# Mutating an antibody Fv against a DUF86 protein

The surface covered by this antibody Fv was mostly helical, with adjoining loops, and mixed charged side chains with nonpolar ones. It belongs to a DUF86 domain-containing protein from Geomonas, possibly shown here as a single domain.

Target: MTDDRKPRTLSEYLDDMQRSVNRLIEISGAGEAAFMANEDKQDAAIRHIQILGEVSGKLLKHYPAFVAENKSIPFRQISDMRNRLIHHYFGVSLDAVWKVLETDIPSLNVELGSLIVTSKNSIQKGRGVKI

Starting Fv: VH: QVQLQQSGAELVKPGASVKLSCKASGYSLSWTFFYWVKQRPGQGLEWIGEILLVDGNTNFNEKFKSKATLTVDKSSSTAYMQLSSLTSEDSAVYYCTRDLSLAYWGQGTLVTVSA VL: DIQMTQSPASLSVSVGETVTITCRASENIDDDLAWYQQKQGKSPQLLVYAADILYDGVPSRFSGSGSGTQYSLKINSLQSEDFGSYYCQHNYQIPWTFGGGTKLEIK

Structure prediction before any mutation:
């Protein structure tokens, strides 16, 4: 209630998510074999998945109406993923990380791109969620 | 919308094993945890453990580690819990749940252990 | 293990009253706390997560608050469908644990 530090704007959070998604697509672009052979790519992928989860958690907390209106993106599951990585990092298999890169990230990229365009138009017209 | 459908009630004898199932339907990420919760009649809730759908990795409440075995069938999005060496203490309703804050709950499976 | 101490264990109240249920963690859980409602014969249902975020579809008469080790669920203007049991739970670290529950009854 008394926390007057304002979170980043909705548009800024969505842009943060898109940047991490773009990086994850780059990391996975050379295929599974390249990913499994490169510890720097593996570490970067885990870091960007954590960023997606952290931003999703902020959206759930600060923009719950927006989240409820945009169920095409599984913000709660993305936040779950980050929480488990922080608490159970040593138990995470690289095969599981690769599956996220291969299947979940491309789908998220499509949905997030559409959402960012809609949100920017609404914010510029004063109709979007603003803090 | 995610829905969790659990297997039907079980009436079993002490010393036996039982395998409960929990089938998820609806949209979800490959990185999805299933959780299991125990509730004895007239008592509170106990967290049993978790399993990650994509790779079958598990973590347990230590109290249940020797009692419960968790598995998952990734292709059908179905989680399983086997309870072994059943005693009357194992008579309970068992819930499966999904997501970190246990947002989605199955309808529960009653297990009755009776001589 | 982090222990969750929930109080009161039961309440006998009338429709229209305001109720506060409290939950104390034995150590800091950094707002990783959820509240559930369980009606007789039904599965628990999520009300509040992350200490103060209302789950989609939950009436606004429910609210969560707190931080650190002290958390509360408030129900304003209690309705007849609100009677049942309430549980807090942390998801800060394994094992996740629940409070002992609060039974909310008419009387």
């Amino acid at each position: 209630m008394t926390d007057d530090r304002k979170p980043r704007t909705l548009s800024e959070y969505l842009d943060d998510m898109q940047r991490s998604v773009n990086r994850l697509i780059e990391i996975s672009g050379a295929g599974e074999a390249a990913f499994m052979a490169n510890e720097d790519k593996q570490d970067a992928a885990i870091r960007h998945i954590q960023i997606l989860g952290e931003v999703s958690g902020k959206l759930l907390k600060h923009y719950p109406a927006f989240v409820a209106e945009n169920k095409s993106i599984p913000f709660r599951q993305i936040s779950d993923m980050r929480n488990r990585l922080i608490h159970h990092y040593f138990g995470v298999s690289l095969d599981a990380v690769w599956k996220v890169l291969e299947t979940d990230i491309p789908s998220l990229n499509v949905e997030l791109g559409s959402l960012i365009v809609t949100s920017k138009n609404s914010i510029q017209k004063g109709r979007g969620v603003k803090i | 919308q995610v829905q969790l459908q659990q297997s039907g009630a079980e009436l079993v004898k002490p010393g036996a094993s039982v395998k409960l199932s929990c089938k998820a339907s609806g949209y979800s990420l490959s990185w999805t945890f299933f959780y299991w919760v125990k509730q004895r009649p007239g008592q509170g809730l106990e967290w049993i453990g978790e399993i990650l759908l994509v790779d079958g990795n598990t973590n347990f409440n230590e109290k249940f580690k020797s009692k419960a075995t968790l598995t998952v069938d990734k292709s059908s999005s179905t989680a399983y819990m086997q309870l072994s060496s059943l005693t009357s203490e194992d008579s309970a309703v068992y819930y499966c749940t999904r997501d970190l804050s246990l947002a989605y709950w199955g309808q529960g499976t009653l297990v009755t252990v009776s001589a | 293990d982090i222990q969750m101490t929930q109080s009161p264990a039961s309440l006998s109240v009338s429709v229209g009253e305001t109720v506060t249920i409290t939950c104390r963690a034995s150590e800091n859980i950094d707002d990783d706390l959820a509240w559930y409602q369980q009606k007789q014969g039904k599965s628990p249902q999520l009300l509040v997560y992350a200490a103060d975020i209302l789950y989609d579809g939950v009436p606004s008469r429910f609210s969560g608050s707190g931080s650190g080790t002290q958390y509360s669920l408030k129900i304003n203007s209690l309705q007849s469908e609100d009677f049942g049991s309430y549980y807090c739970q942390h998801n800060y670290q394994i094992p996740w644990t629940f409070g002992g529950g609060t039974k909310l009854e008419i009387k």

Nothing was measured: the structures were predicted, and each outcome reflects a model's assessment of the interface. Numbering is sequential along each chain. Each round was compared with the incumbent, the best design so far.

## Round 1: heavy-chain Asn57Ser/Arg98Glu/Ser101Trp

Heavy-chain Asn57, in CDR-H2, hydrogen-bonded to the backbone of target Gly91. In CDR-H3, Arg98 grazed target Gln77, and Ser101 grazed target Arg76 and Asp80. The variant ranked about level with the incumbent and was set aside. Ser57 lost the hydrogen bond, while Glu98 and Trp101 remained peripheral, suggesting that none of these positions was decisive.

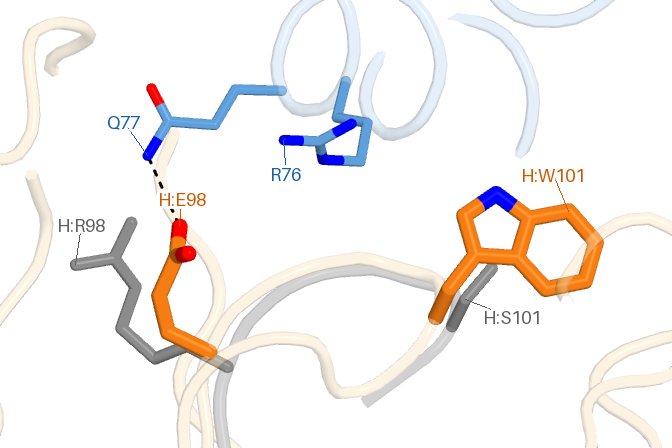
Heavy-chain Ser101Trp and Arg98Glu near target Arg76 and Gln77, with old side chains gray, new ones orange and target residues blue. Each close-up shows one of several predicted models, with close polar atoms joined by dashes; the discussion ignores those that don't recur across predictions.

## Round 2: light-chain Ile94Asn

Light-chain Ile94, in CDR-L3, rested against target His88. The mutation was predicted to be tolerated, but was not kept. Asn94 lay against target Tyr89 instead, so this position apparently did not require a hydrophobic side chain.

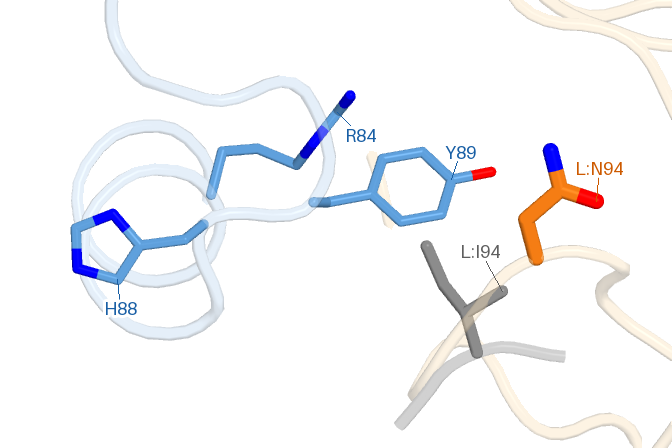
Light-chain Ile94Asn with target Arg84, His88 and Tyr89.

## Round 3: light-chain Gln93Asp

Neighboring light-chain Gln93 had no stable contact with the target. The mutation was computed to be favorable, and the variant became the incumbent. Asp93 only brushed target Tyr89, too little to explain the gain.

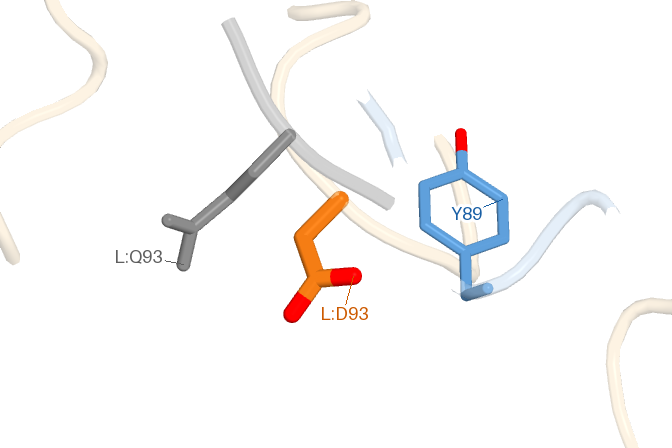
Light-chain Gln93Asp beside target Tyr89.

## Round 4: heavy-chain Trp31Asn/Leu52Arg and light-chain Tyr55Trp

Heavy-chain Trp31, in CDR-H1, nestled among target Met81, Leu85, Phe90, Val92, Ala96 and Val100. Heavy-chain Leu52 also touched Phe90, and light-chain Tyr55 lay against target Arg76. This combination ranked far lower and was dropped. The model could not place the antibody reliably. Removing a large ring from a nonpolar patch was a plausible cause, although the other mutations may have contributed.

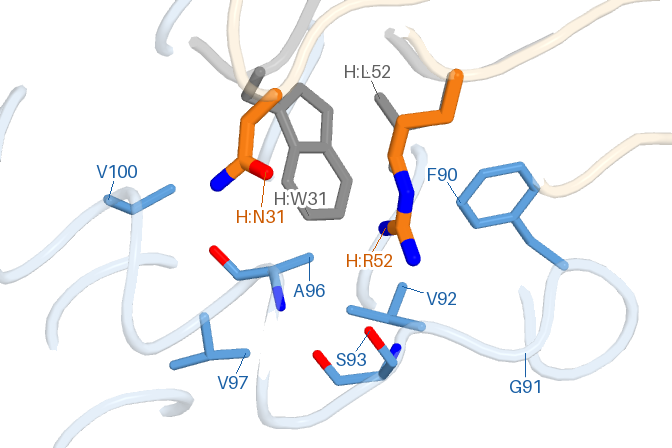
Heavy-chain Trp31Asn and Leu52Arg, laid onto the earlier design's pose, near target Phe90, Val92, Ala96 and Val100.

## Round 5: heavy-chain Leu29Met/Trp31His/Thr32Tyr

Beside heavy-chain Trp31, Leu29 contacted target Pro74, Gln77, Ile78 and Asp104, and its backbone hydrogen-bonded to Gln77, which heavy-chain Thr32 skimmed. These CDR-H1 mutations were predicted to be severely damaging and were discarded. Again no dependable pose emerged. Histidine is smaller and more polar than tryptophan and may have covered the patch poorly, but Trp31 was never changed alone.

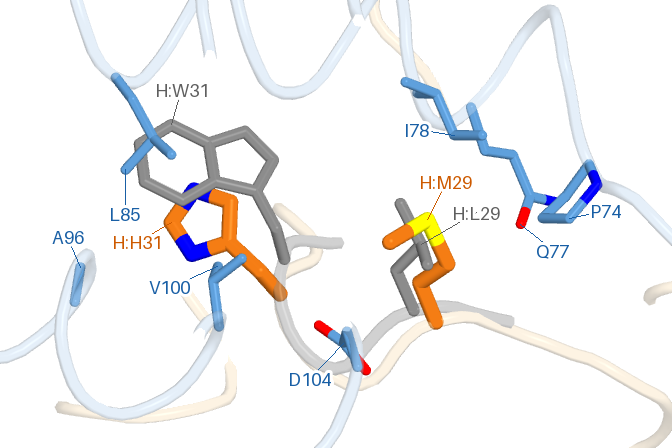
Heavy-chain Trp31His and Leu29Met with target Pro74, Gln77, Ile78, Leu85 and Val100.

## Round 6: heavy-chain Asp99Glu

Heavy-chain Asp99, in CDR-H3, hydrogen-bonded to target Gln77 and sat near the like-charged target Asp80. Lengthening it was expected to hurt, so Asp99 stayed. Glu99 formed a salt bridge with target Arg76, but touched Gln77 without the hydrogen bond and remained near Asp80. The new ion pair apparently did not repay that loss.

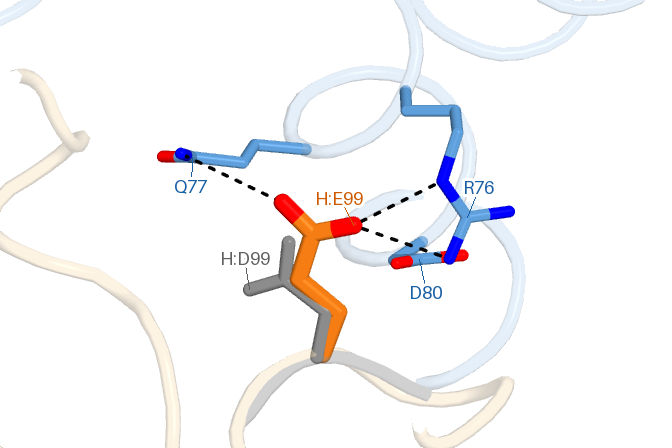
Heavy-chain Asp99Glu among target Arg76, Gln77 and Asp80.

## Round 7: heavy-chain Tyr35Trp

Heavy-chain Tyr35, at the end of CDR-H1, made only glancing contact with target Arg84. The mutation was computed to be strongly unfavorable and was rejected. No trustworthy pose remained, which so slight a contact could not explain. This position typically faces the junction between the variable domains, where a bulkier ring might have disturbed the loops.

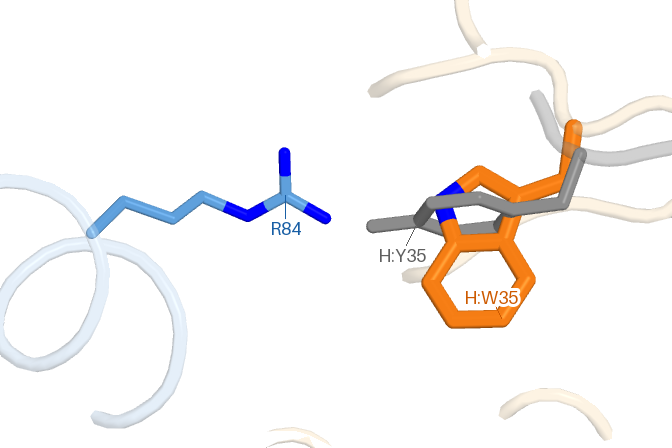
Heavy-chain Tyr35Trp near target Arg84.

## Round 8: heavy-chain Leu29Pro

Heavy-chain Leu29 still touched target Pro74, Gln77, Ile78 and Asp104. With proline, the design ranked lower, and the incumbent stood. Pro29 reached only Pro74 and Gln77 and lost the backbone hydrogen bond, while heavy-chain Trp31 shifted from target Val92 and Ala96 toward Ile78. Proline's short, rigid ring probably both reduced packing and reshaped the loop.

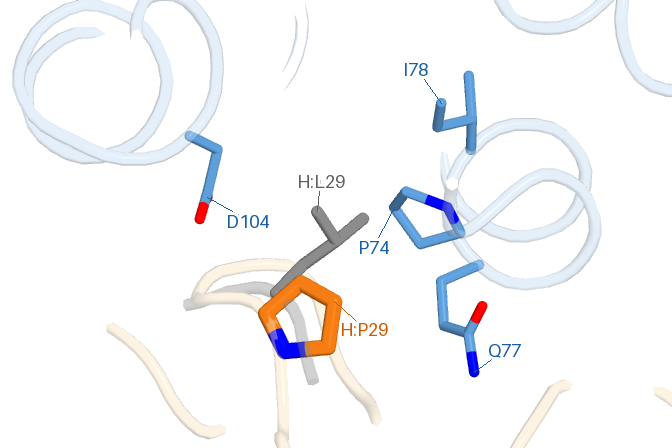
Heavy-chain Leu29Pro with target Pro74, Gln77, Ile78 and Asp104.

## Round 9: heavy-chain Leu100Asn

Heavy-chain Leu100, in CDR-H3, lay against target Asp80, Asn83 and Arg84, with a backbone hydrogen bond to Asp80. The mutation was computed to be roughly neutral and was not adopted. Asn100 lost Asn83 but kept the rest, and heavy-chain Asp99 and Tyr104 gained polar links to target Arg76, perhaps in compensation.

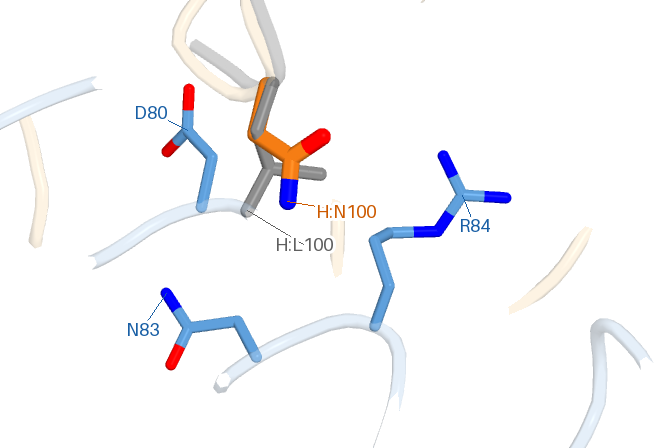
Heavy-chain Leu100Asn against target Asp80, Asn83 and Arg84.

## Round 10: light-chain Tyr55Glu

Light-chain Tyr55, in CDR-L2, leaned on target Arg76. Its replacement was predicted to be advantageous and joined Asp93 in the incumbent. Glu55 formed a salt bridge with Arg76, and heavy-chain Asp99 gained packing against target Gln77. A complementary charge probably suited the arginine better than a ring did. Unlike Glu99, this acid had no like-charged target residue close by.

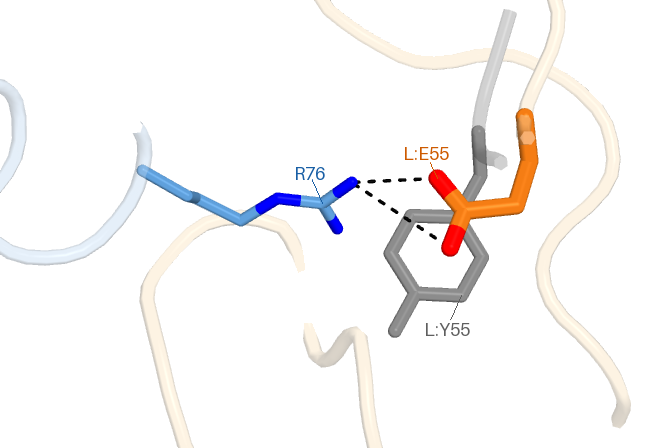
Light-chain Tyr55Glu beside target Arg76.

## Round 11: heavy-chain Ser30Asp/Asn59Ser and light-chain Ile94Gly

Heavy-chain Ser30 hydrogen-bonded to target Asp104 through both side chain and backbone. Heavy-chain Asn59 and light-chain Ile94 touched target Tyr89. The ranking hardly moved, leaving the incumbent in place. Asp30 kept the backbone bond and gained a hydrogen bond to target Thr103, but put negative charge beside Asp104. Ser59 met target Phe90, while Gly94 made only faint contacts. Gains and losses may have canceled.

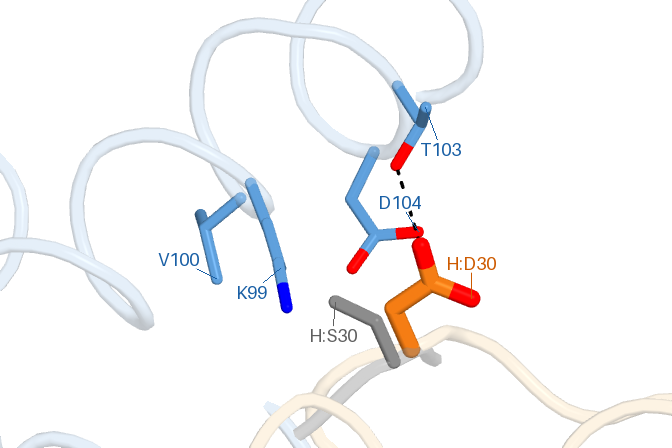
Heavy-chain Ser30Asp near target Lys99, Thr103 and Asp104.

## Round 12: heavy-chain Ser28Leu and light-chain Ile94Met/Trp96Tyr

Heavy-chain Ser28 grazed target Gln77, while light-chain Ile94 and Trp96 rested on target Tyr89 and Arg84, respectively. The set was expected neither to help nor to hurt, and was left behind. Leu28 made no lasting contact, Met94 touched target His88, and Tyr96 scarcely reached Arg84. Light-chain position 94 again seemed permissive.

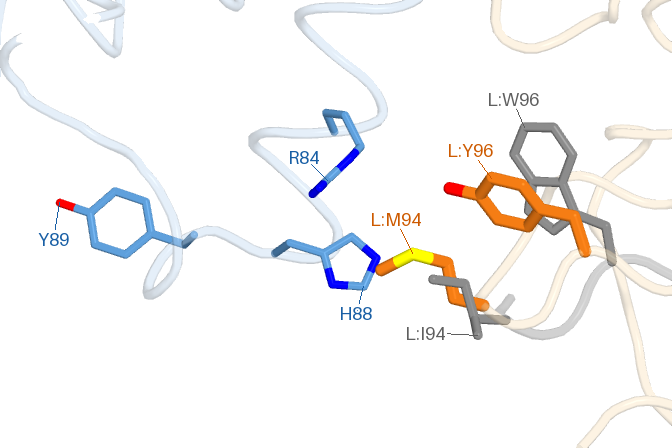
Light-chain Trp96Tyr and Ile94Met with target Arg84, His88 and Tyr89.

## Round 13: heavy-chain Phe33Met/Leu100Phe and light-chain Asp32Phe

Heavy-chain Phe33 contacted target Asp80, Arg84 and Phe90, and heavy-chain Leu100 touched Asp80 and Asn83. Light-chain Asp32, in CDR-L1, had no persistent partner. The variant ranked higher, and all three mutations entered the incumbent. Met33 retained only Arg84, while Phe100 kept leucine's partners and made a backbone hydrogen bond to Asp80. Light-chain Phe32 reached target Asn83 and Ile86, and heavy-chain Trp31 gained a hydrogen bond to the backbone of target Ala96. Broader coverage of the helix may have helped, but this round alone could not apportion credit.

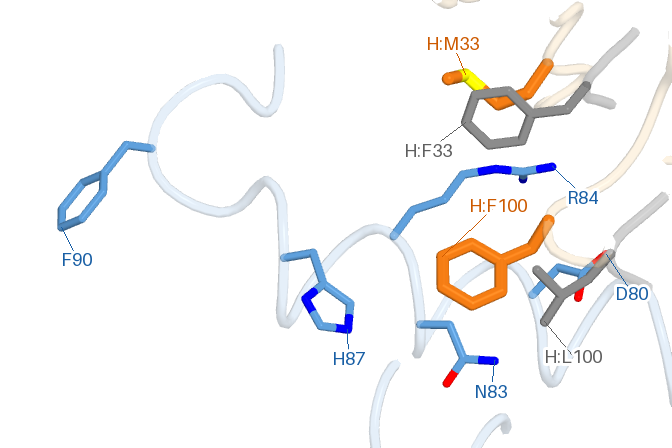
Heavy-chain Leu100Phe and Phe33Met with target Asp80, Asn83, Arg84, His87 and Phe90.

## Round 14: heavy-chain Phe100Leu

Heavy-chain Phe100 sat against target Asp80 and Asn83. Restoring leucine was predicted to be highly damaging, so Phe100 stayed. Leu100 kept the same local contacts, but heavy-chain Leu29 lost target Ile78, and heavy-chain Trp31 lost target Leu85 and its bond to Ala96. The ring may therefore have steadied the whole pose. Since leucine and asparagine had ranked alike earlier, this dependence may be specific to the background containing Met33 and Phe32.

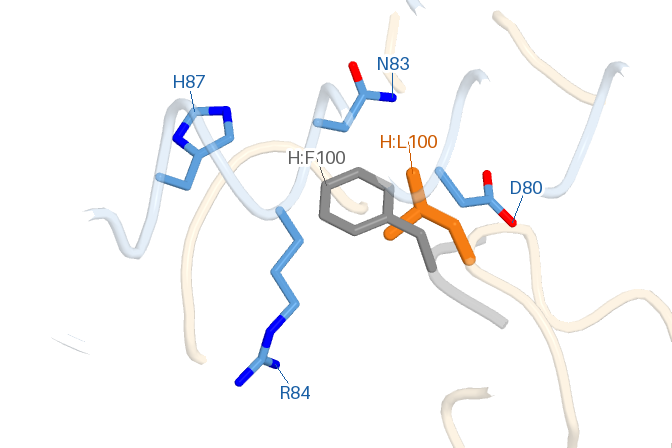
Heavy-chain Phe100Leu near target Asp80, Asn83, Arg84 and His87.

## What the predictions favored

The best design came from round 13 and ranked far higher than the start, with a confidently modelled interface. It carried heavy-chain Phe33Met/Leu100Phe and light-chain Asp32Phe/Tyr55Glu/Gln93Asp.

Final Fv: VH: QVQLQQSGAELVKPGASVKLSCKASGYSLSWTMFYWVKQRPGQGLEWIGEILLVDGNTNFNEKFKSKATLTVDKSSSTAYMQLSSLTSEDSAVYYCTRDFSLAYWGQGTLVTVSA VL: DIQMTQSPASLSVSVGETVTITCRASENIDDFLAWYQQKQGKSPQLLVYAADILEDGVPSRFSGSGSGTQYSLKINSLQSEDFGSYYCQHNYDIPWTFGGGTKLEIK

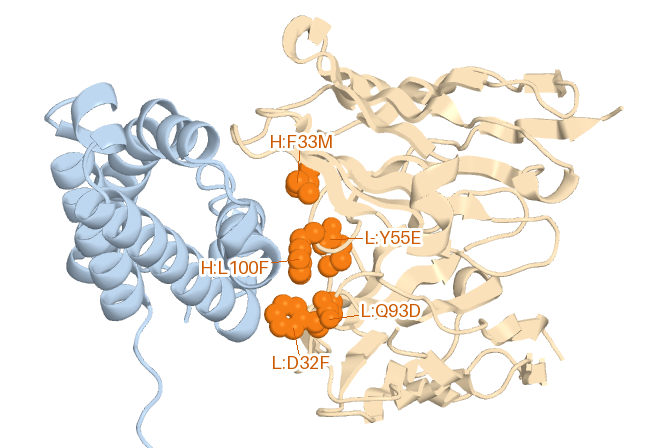
The final complex, with the target pale blue, the binder pale orange and side chains differing from the start as orange spheres.

The predictions favored large hydrophobic side chains in CDR-H1: heavy-chain Leu29 against target Pro74 and Ile78, and Trp31 on the patch around target Met81, Leu85 and Val100. Along the helix bearing target Asp80 and Asn83, they favored an aromatic ring at heavy-chain 100, at least alongside heavy-chain Met33 and light-chain Phe32.

They also favored an acid at light-chain 55 facing target Arg76, accompanied in the final model by salt bridges from light-chain Asp52 and Asp56 to target Lys61 and Lys71. Light-chain Asp93 was preferred for unclear reasons, while position 94 accepted varied side chains.

On the heavy chain, the predictions argued against proline at 29, tryptophan at 35, glutamate at 99 and, less certainly, smaller polar replacements for Trp31.